Designing a minibinder for a Mor transcription activator domain

A tyrosine on a loop near the end of the chain marks one side of this site, which also takes in a tryptophan, charged helical residues and a hydrophobic stretch near the N-terminus. The target is a Mor transcription activator domain-containing protein from Eubacteriales, and the binder is a three-helix protein of 90 residues.

Target sequence: MRYVRAQEILPAELLRELQQYVDGAYLYIPRKAENRLAWGQRTNSKAEIVHRNREIFQRAQGGESAAQLAEAYYLTEKTIRRILLEERRRGSGQ

Starting binder: MSEKELIEILIQALNYLIAALNVPLESPEEEEEVLAYASLAAARIAFVKRERRGLADTSLLDRAIAPFEAAQARIRARLREFRERRRRSQ

Computed backbone of the complex, before any changes:
């Protein structure tokens, strides 16, 4: 499998401009499957899922349908509806 | 939010997009991996698109939107091709 690098997503000049705003090497994705899984587990923390679900809720409040959100977030409509119900309950104190 | 903070969030989204594009996508488990990475990237991109409107100068972030959306489209195309291959093999 060919490894996809950041330069294949962003023009090199744009990538350099973005990197000037941050320090260190932050574009590291392991190539081996076992390393990808471990890396993914560290980055798919509960906090990151909470942030995603809040964004989904805000967009639903702005008028996007469950179908639109499912397409946008790579989820099923059933999952979107569950997320929206859970976020509504958190906001209502129930 | 500051421009620097939004750029950091966008870099996190880039890492998720790179991860998604580097999954071989040859099994249902790998499909789930791609969907998870793509979903987290989508959340970050949407957040940056919304919050950048509070900045005085958005030119750098605006230039990044189209390439990020193109990467999202690449991931969607890969998922469609995978699902088509599976359907034909069933």

All structures and outcomes here are computed, and none has been confirmed by experiment. Each mutant is built on and compared with the incumbent, the best design so far. Mutations are always in the binder, and the residues they contact belong to the target.

1. Would I11V, L14Y, A38I and R63K outcompete the starting binder? In helix 1, I11 rests on target L18 and Y26, and L14 on I9, L10 and L27. A38 in helix 2 meets Y74, while R63 in helix 3 lies on target L14 and pairs with E17. Result: No, this mutant is predicted to lose badly, with no reliable placement on the target. Larger side chains at 14 and 38 may crowd the interface, but no mutation is isolated.

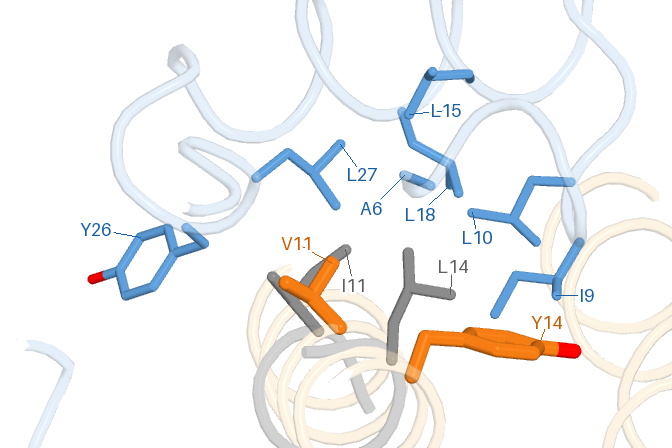
L14Y and I11V near target I9, L10, L18 and Y26, with old side chains gray, new ones orange and target residues blue. Throughout, dashed lines are the polar contacts of just the one model drawn; a bond that most other predictions lack is treated as absent in the text.

2. Do L40R and P67G impair binding? L40 in helix 2 lies against target E48 and R52, and P67 in helix 3 against L10 and P11. Result: Yes, predicted binding is impaired. R40 finds no lasting partner, G67 only grazes I9 and L10, and binder R50 loses its salt bridge to E55. Giving up nonpolar packing at both sites may explain it.

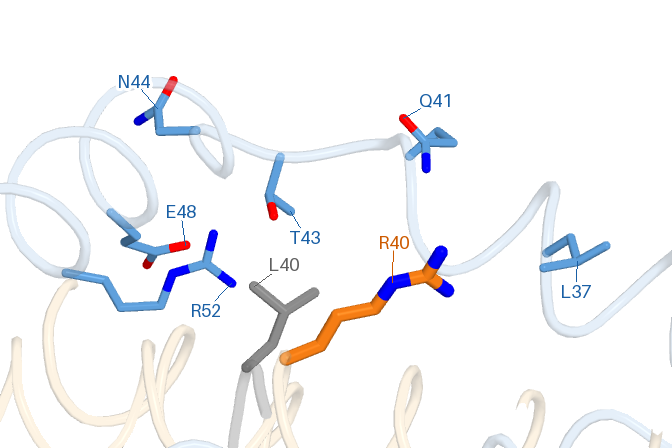
L40R near target N44, E48 and R52.

3. Which is predicted to bind more strongly, the incumbent or a mutant with Y16N, S39N, L40R and R44S? Y16 in helix 1 lies on target W39 and hydrogen-bonds to E48. In helix 2, S39 bonds to R52 and the Y73 backbone, L40 meets E48 and R52, and R44 pairs with E48. Result: The mutant is predicted to be stronger, and all four mutations carry forward. N16 only brushes R42, while N39 keeps the Y73 bond and reaches L75. R40 now lies on N44 and bonds to it through its own backbone, and S44 bonds to N44 and E48. Smaller residues at 16 and 44 may make room for the arginine that had no partner in mutant 2.

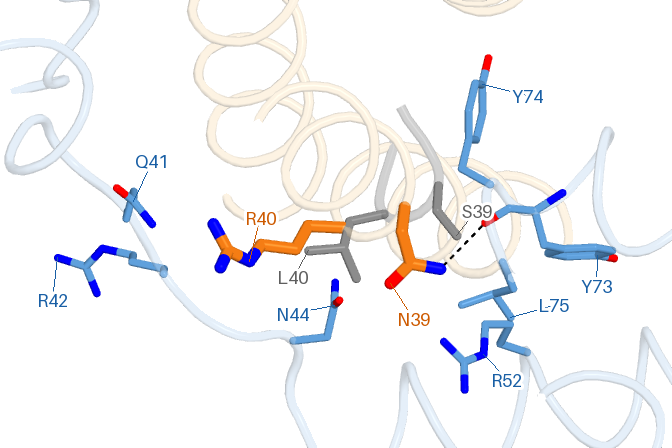
S39N and L40R near target N44, R52, Y73 and L75.

4. Would Q12E, L21N, F47E and R80E compromise the binder's hold? In helix 1, Q12 meets target R42, and L21 covers V4 and I9. F47 in helix 2 lies on A47, E48 and H51, and R80 in helix 3 pairs with E71. Result: Yes, severely in the prediction, which finds no dependable binding position. Plausibly the glutamates at 47 and 80 repel target E48 and E71, while asparagine suits the hydrophobic patch poorly.

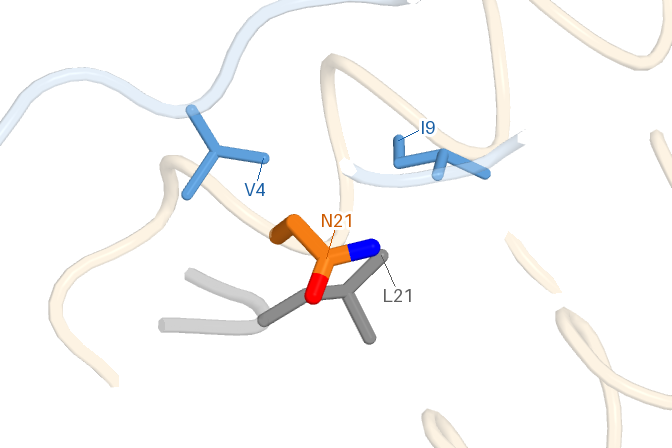
L21N beside target V4 and I9.

5. Would I regret ordering K4I, I11V, N15D and R76K? Along helix 1, K4 touches target Y21, I11 touches L18 and L27, and N15 meets W39 and bonds to the Y26 backbone. R76 in helix 3 lies on Y74 and bonds to the A72 backbone. Result: Probably, as predicted binding is far worse. The binder shifts, I4 and V11 lose steady contact, D15 skims R42, and K76 keeps only Y74. Helix 1 seems to slip off its hydrophobic seat. Mutant 1 also contains I11V, making it a suspect, though an unproven one.

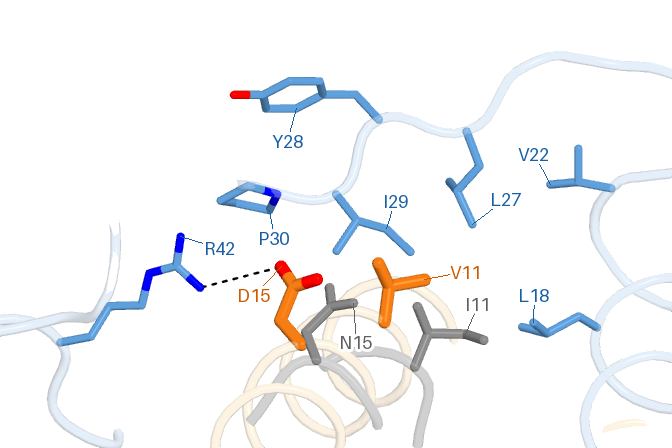
N15D and I11V near target L18, V22, L27 and R42.

6. Would E8R outcompete the incumbent? E8 in helix 1 rests on target V22. Result: Plausibly not; the two are predicted to be evenly matched. R8 glances off V22 and Y26, and binder R80 loses its bridge to E71. Charge at position 8 appears to matter little.

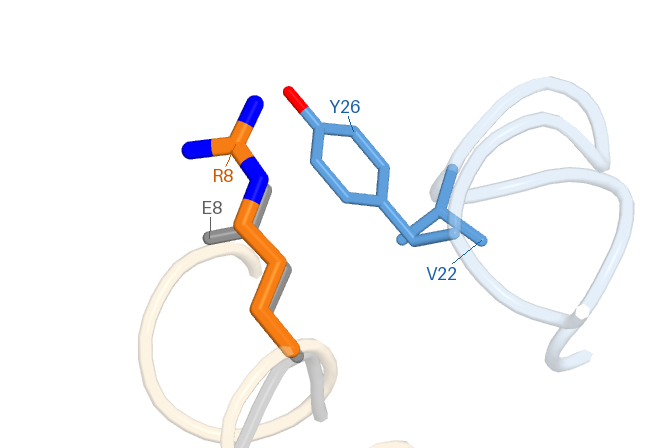
E8R beside target V22 and Y26.

7. Do E8D and V23I impair binding? E8 meets target V22, and V23, in the loop after helix 1, meets R36. Result: No, predicted binding is left intact. D8 lightly touches Y21, V22 and R42, I23 brushes M1, and binder E33 loses its bridge to R36. These contacts are probably peripheral.

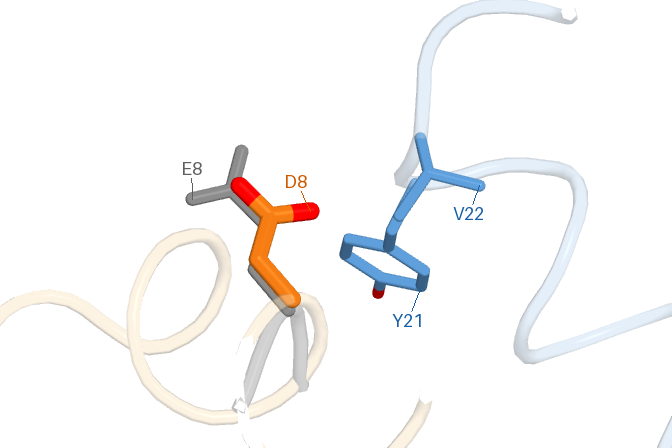
E8D beside target Y21 and V22.

8. How does a mutant with L35E, S44A, A46Q and P67L rank against the incumbent? In helix 2, L35 lies on target Y74, S44 bonds to N44 and E48, and A46 grazes H51 and E55. P67 rests on L10. Result: The incumbent is predicted to bind far more strongly, and the mutant has no trustworthy placement. Putting a charge against the Y74 ring and removing the serine hydroxyl are both plausible causes.

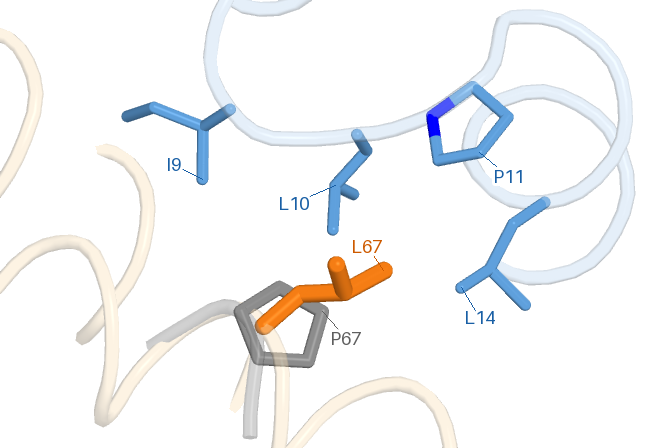
P67L near target I9, L10, P11 and L14.

9. Would I7N and F68Y compromise the hold? I7 in helix 1 sits on target L18 and Y21, and F68 in helix 3 on L10. Result: Yes, the modelled hold is much weaker. The binder moves, neither new residue keeps a partner, and binder E3 and K4 leave Y21. Both mutations bring polar groups to hydrophobic contacts, where shedding water is likely costly.

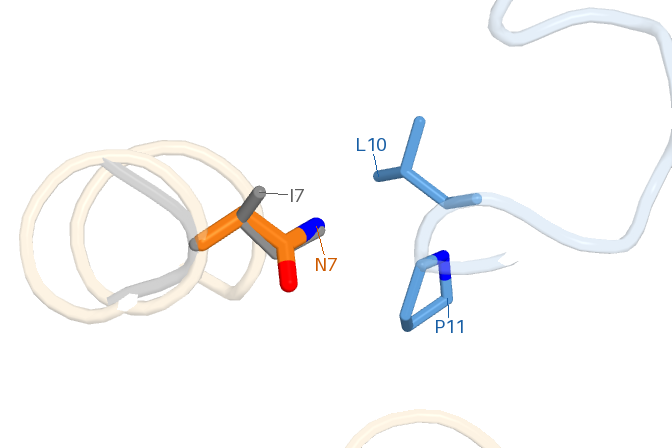
I7N, with the old binder overlaid on the new pose, and target L10 and P11.

10. Is A43T something I'd regret ordering? A43 in helix 2 touches target R52. Result: No, it improves predicted binding and carries forward. T43 fits against N44, E48 and R52, and binder Y37 gains a bond to the L37 backbone. This mutation earns the credit alone, probably because a small branched side chain fills space that alanine leaves empty.

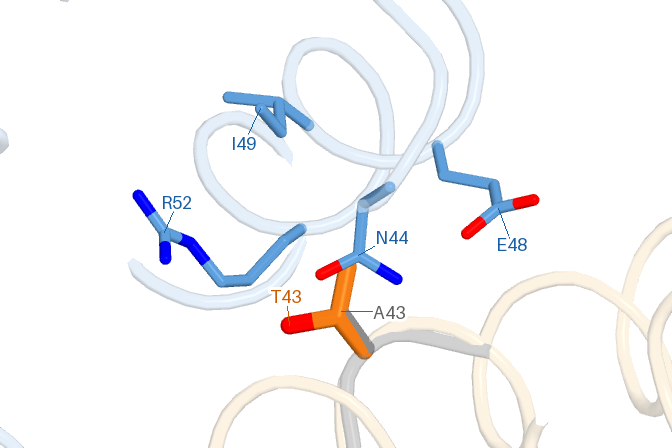
A43T among target N44, E48, I49 and R52.

11. Would I7Y, N15Q, L21Y and T43R outcompete the incumbent? I7 lies on target L18 and Y21, N15 now only grazes L27, L21 covers V4 and I9, and T43 meets N44, E48 and R52. Result: No, this mutant is predicted to lose by a wide margin. Both tyrosines keep the old partners and Q15 stays marginal, but the binder shifts. R43 meets E48 and I49 with its positive charge close to R52, so repulsion and added bulk may both contribute.

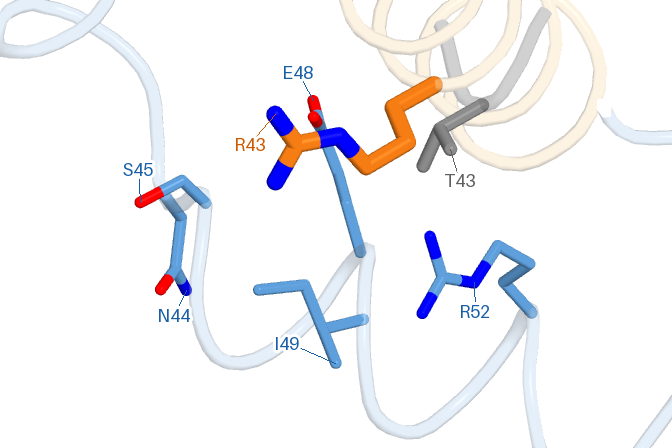
T43R near target E48, I49 and R52.

12. Does A46S impair binding? A46 in helix 2 makes slight contact with target H51 and E55. Result: No, computed binding is essentially unchanged. S46 hydrogen-bonds to both, while binder Y37 loses its bond to L37. The new bonds may merely replace those these polar groups make with water.

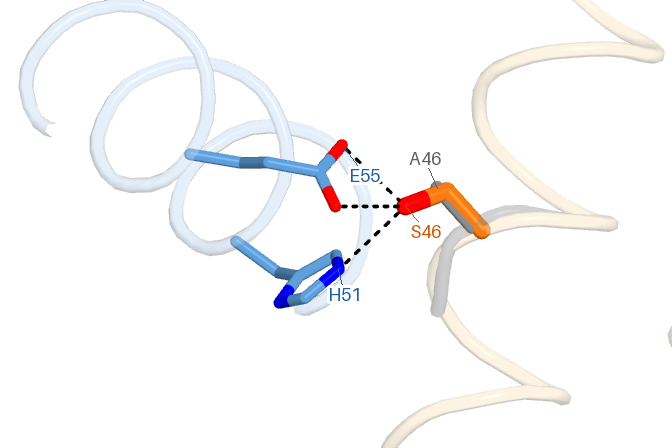
A46S beside target H51 and E55.

13. Which is expected to bind more strongly, E33T or the incumbent? E33 in helix 2 forms a salt bridge with target R36. Result: Neither; they look equivalent in the prediction. T33 has no consistent partner, and binder Y37 again lets go of L37. As mutant 7 suggests, the bridge seems dispensable.

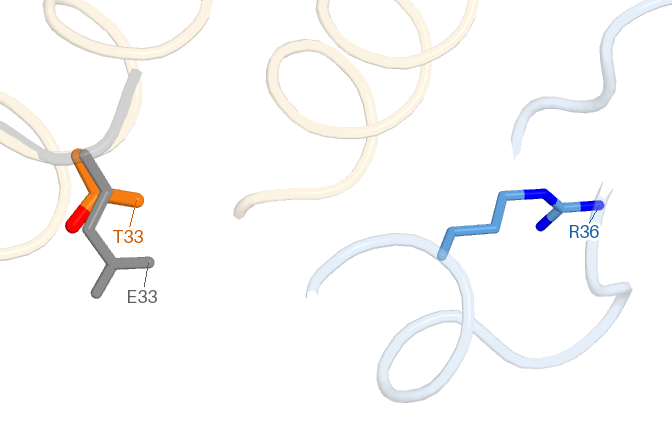
E33T near target R36.

14. Would L35M and A38G compromise the hold? Both helix 2 residues rest on target Y74. Result: Unlikely; the hold is predicted to tighten, and both mutations carry forward. M35 reaches Y74 and L75, while G38 makes only faint contact with Y74. In helix 3, binder I75 gains Y74, and R76 lies on E71 and bonds to its backbone. Flexible methionine and the room left by glycine may together let the tyrosine settle between the helices.

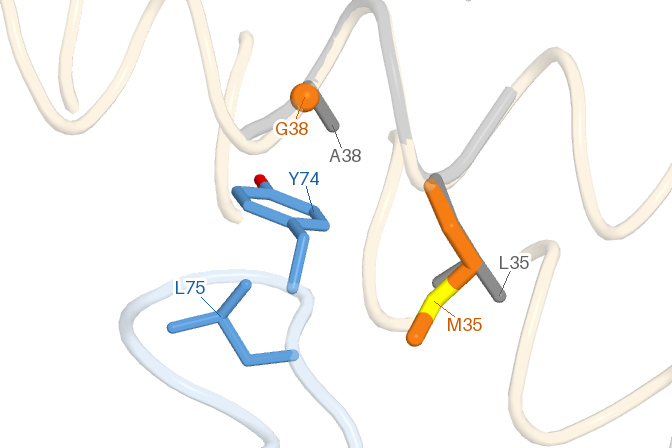
L35M and A38G beside target Y74 and L75.

15. Would I regret ordering A19L and P67G? A19 in helix 1 skims target R36, and P67 rests on L10. Result: Not really, since predicted binding stays about level. L19 contacts I29, R36 and W39, whereas G67 only brushes I9 and L10, and binder L14 leaves L10. The gain may offset the loss, or both may be minor.

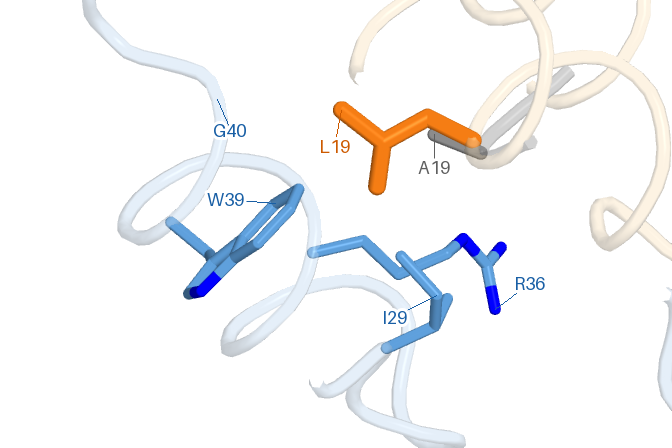
A19L among target I29, R36 and W39.

16. Would I11Y, M35N, T43H and F68L outcompete the incumbent? I11 lies on target L18 and V22, M35 on Y74 and L75, T43 on N44, E48 and R52, and F68 on L10. Result: No, predicted binding falls sharply. Y11 spreads onto L15, Q19 and L27, H43 bonds to N44 and R52, and L68 keeps L10. However, N35 scarcely reaches Y74, binder N39 leaves L75, and R76 loses its E71 backbone bond. A looser grip around Y74 may outweigh the new contacts.

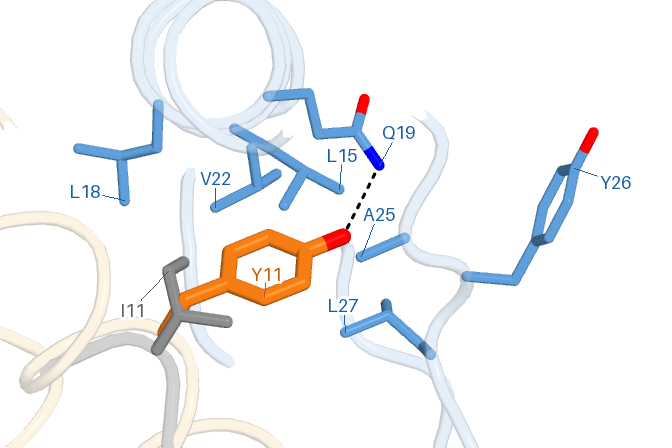
I11Y near target L15, L18, Q19, V22 and L27.

17. Do L17K, V23I, R40Q and R76L impair binding? L17 in helix 1 grazes target I9, and V23 meets R36. R40 holds N44 and bonds to the G40 backbone, while R76 lies on Y74 and bonds to the E71 and A72 backbones. Result: Yes, modelled binding is weaker. K17 and I23 have no stable partners, Q40 keeps only N44, and L76 touches E71 and Y74 without bonding. The binder shifts, taking K4 and I7 off Y21. Losing the arginines' bonds to the target backbone is one possible cause.

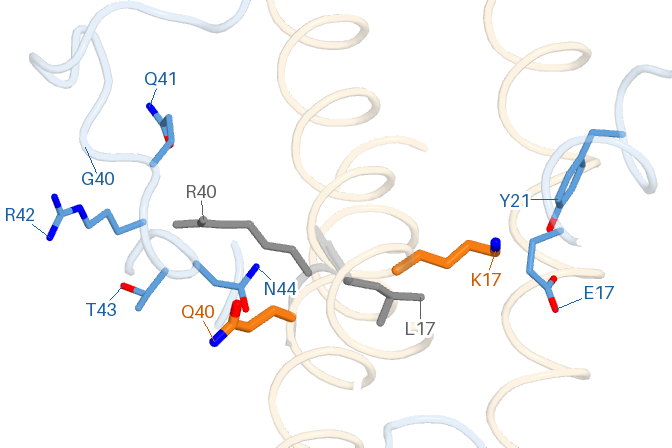
R40Q and L17K, shown with target E17, Y21, G40 and N44.

18. How does a mutant with E3R, N15Q, I18F and F68L rank against the incumbent? In helix 1, E3 bonds to target Y21, N15 meets W39, and I18 meets A6. F68 lies on L10. Result: They are predicted to bind about equally. R3 and L68 keep the old contacts, Q15 adds L27, and F18 adds I9 and I29, but binder I7 leaves L18 and A71 leaves I9. Packing seems to be traded more than gained. The tie suggests that N15Q and F68L do not by themselves explain mutants 11 and 16.

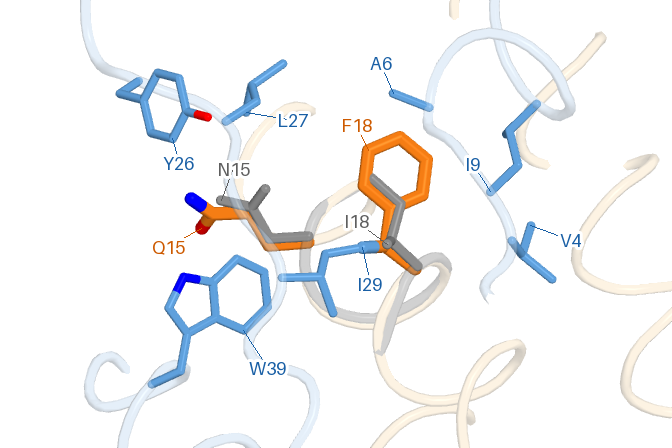
I18F and N15Q near target A6, I9, L27, I29 and W39.

The best design is mutant 14, which carries Y16N, L35M, A38G, S39N, L40R, A43T and R44S and is predicted to bind far better than the start.

Final binder: MSEKELIEILIQALNNLIAALNVPLESPEEEEEVMAYGNRAATSIAFVKRERRGLADTSLLDRAIAPFEAAQARIRARLREFRERRRRSQ

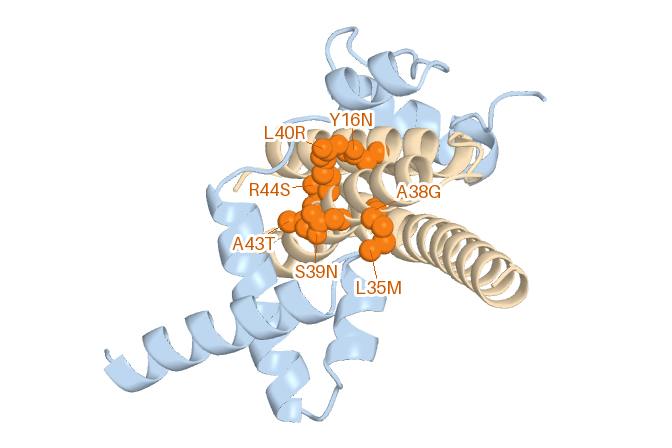
The final complex, with the target pale blue, the binder pale orange and side chains that differ from the start as orange spheres.

What does this target want from a binder? The predictions favor hydrophobic side chains at binder positions 7, 11, 14, 21 and 68, covering target V4, I9, L10, L18, Y21 and V22. Around target Y74 and L75, they favor methionine at 35 together with glycine at 38, supported by N39, I75 and R76. Against target N44, E48 and R52, they favor compact T43 and S44, with R40 alongside and the smaller N16 nearby. Only T43 is shown to help by itself.

Changes at binder positions 8, 33 and 46 make little predicted difference. The weaker mutants, all with several mutations, suggest avoiding polar groups on the hydrophobic patch or at 35, bulky residues at 43, and like charges facing target E48, R52 or E71.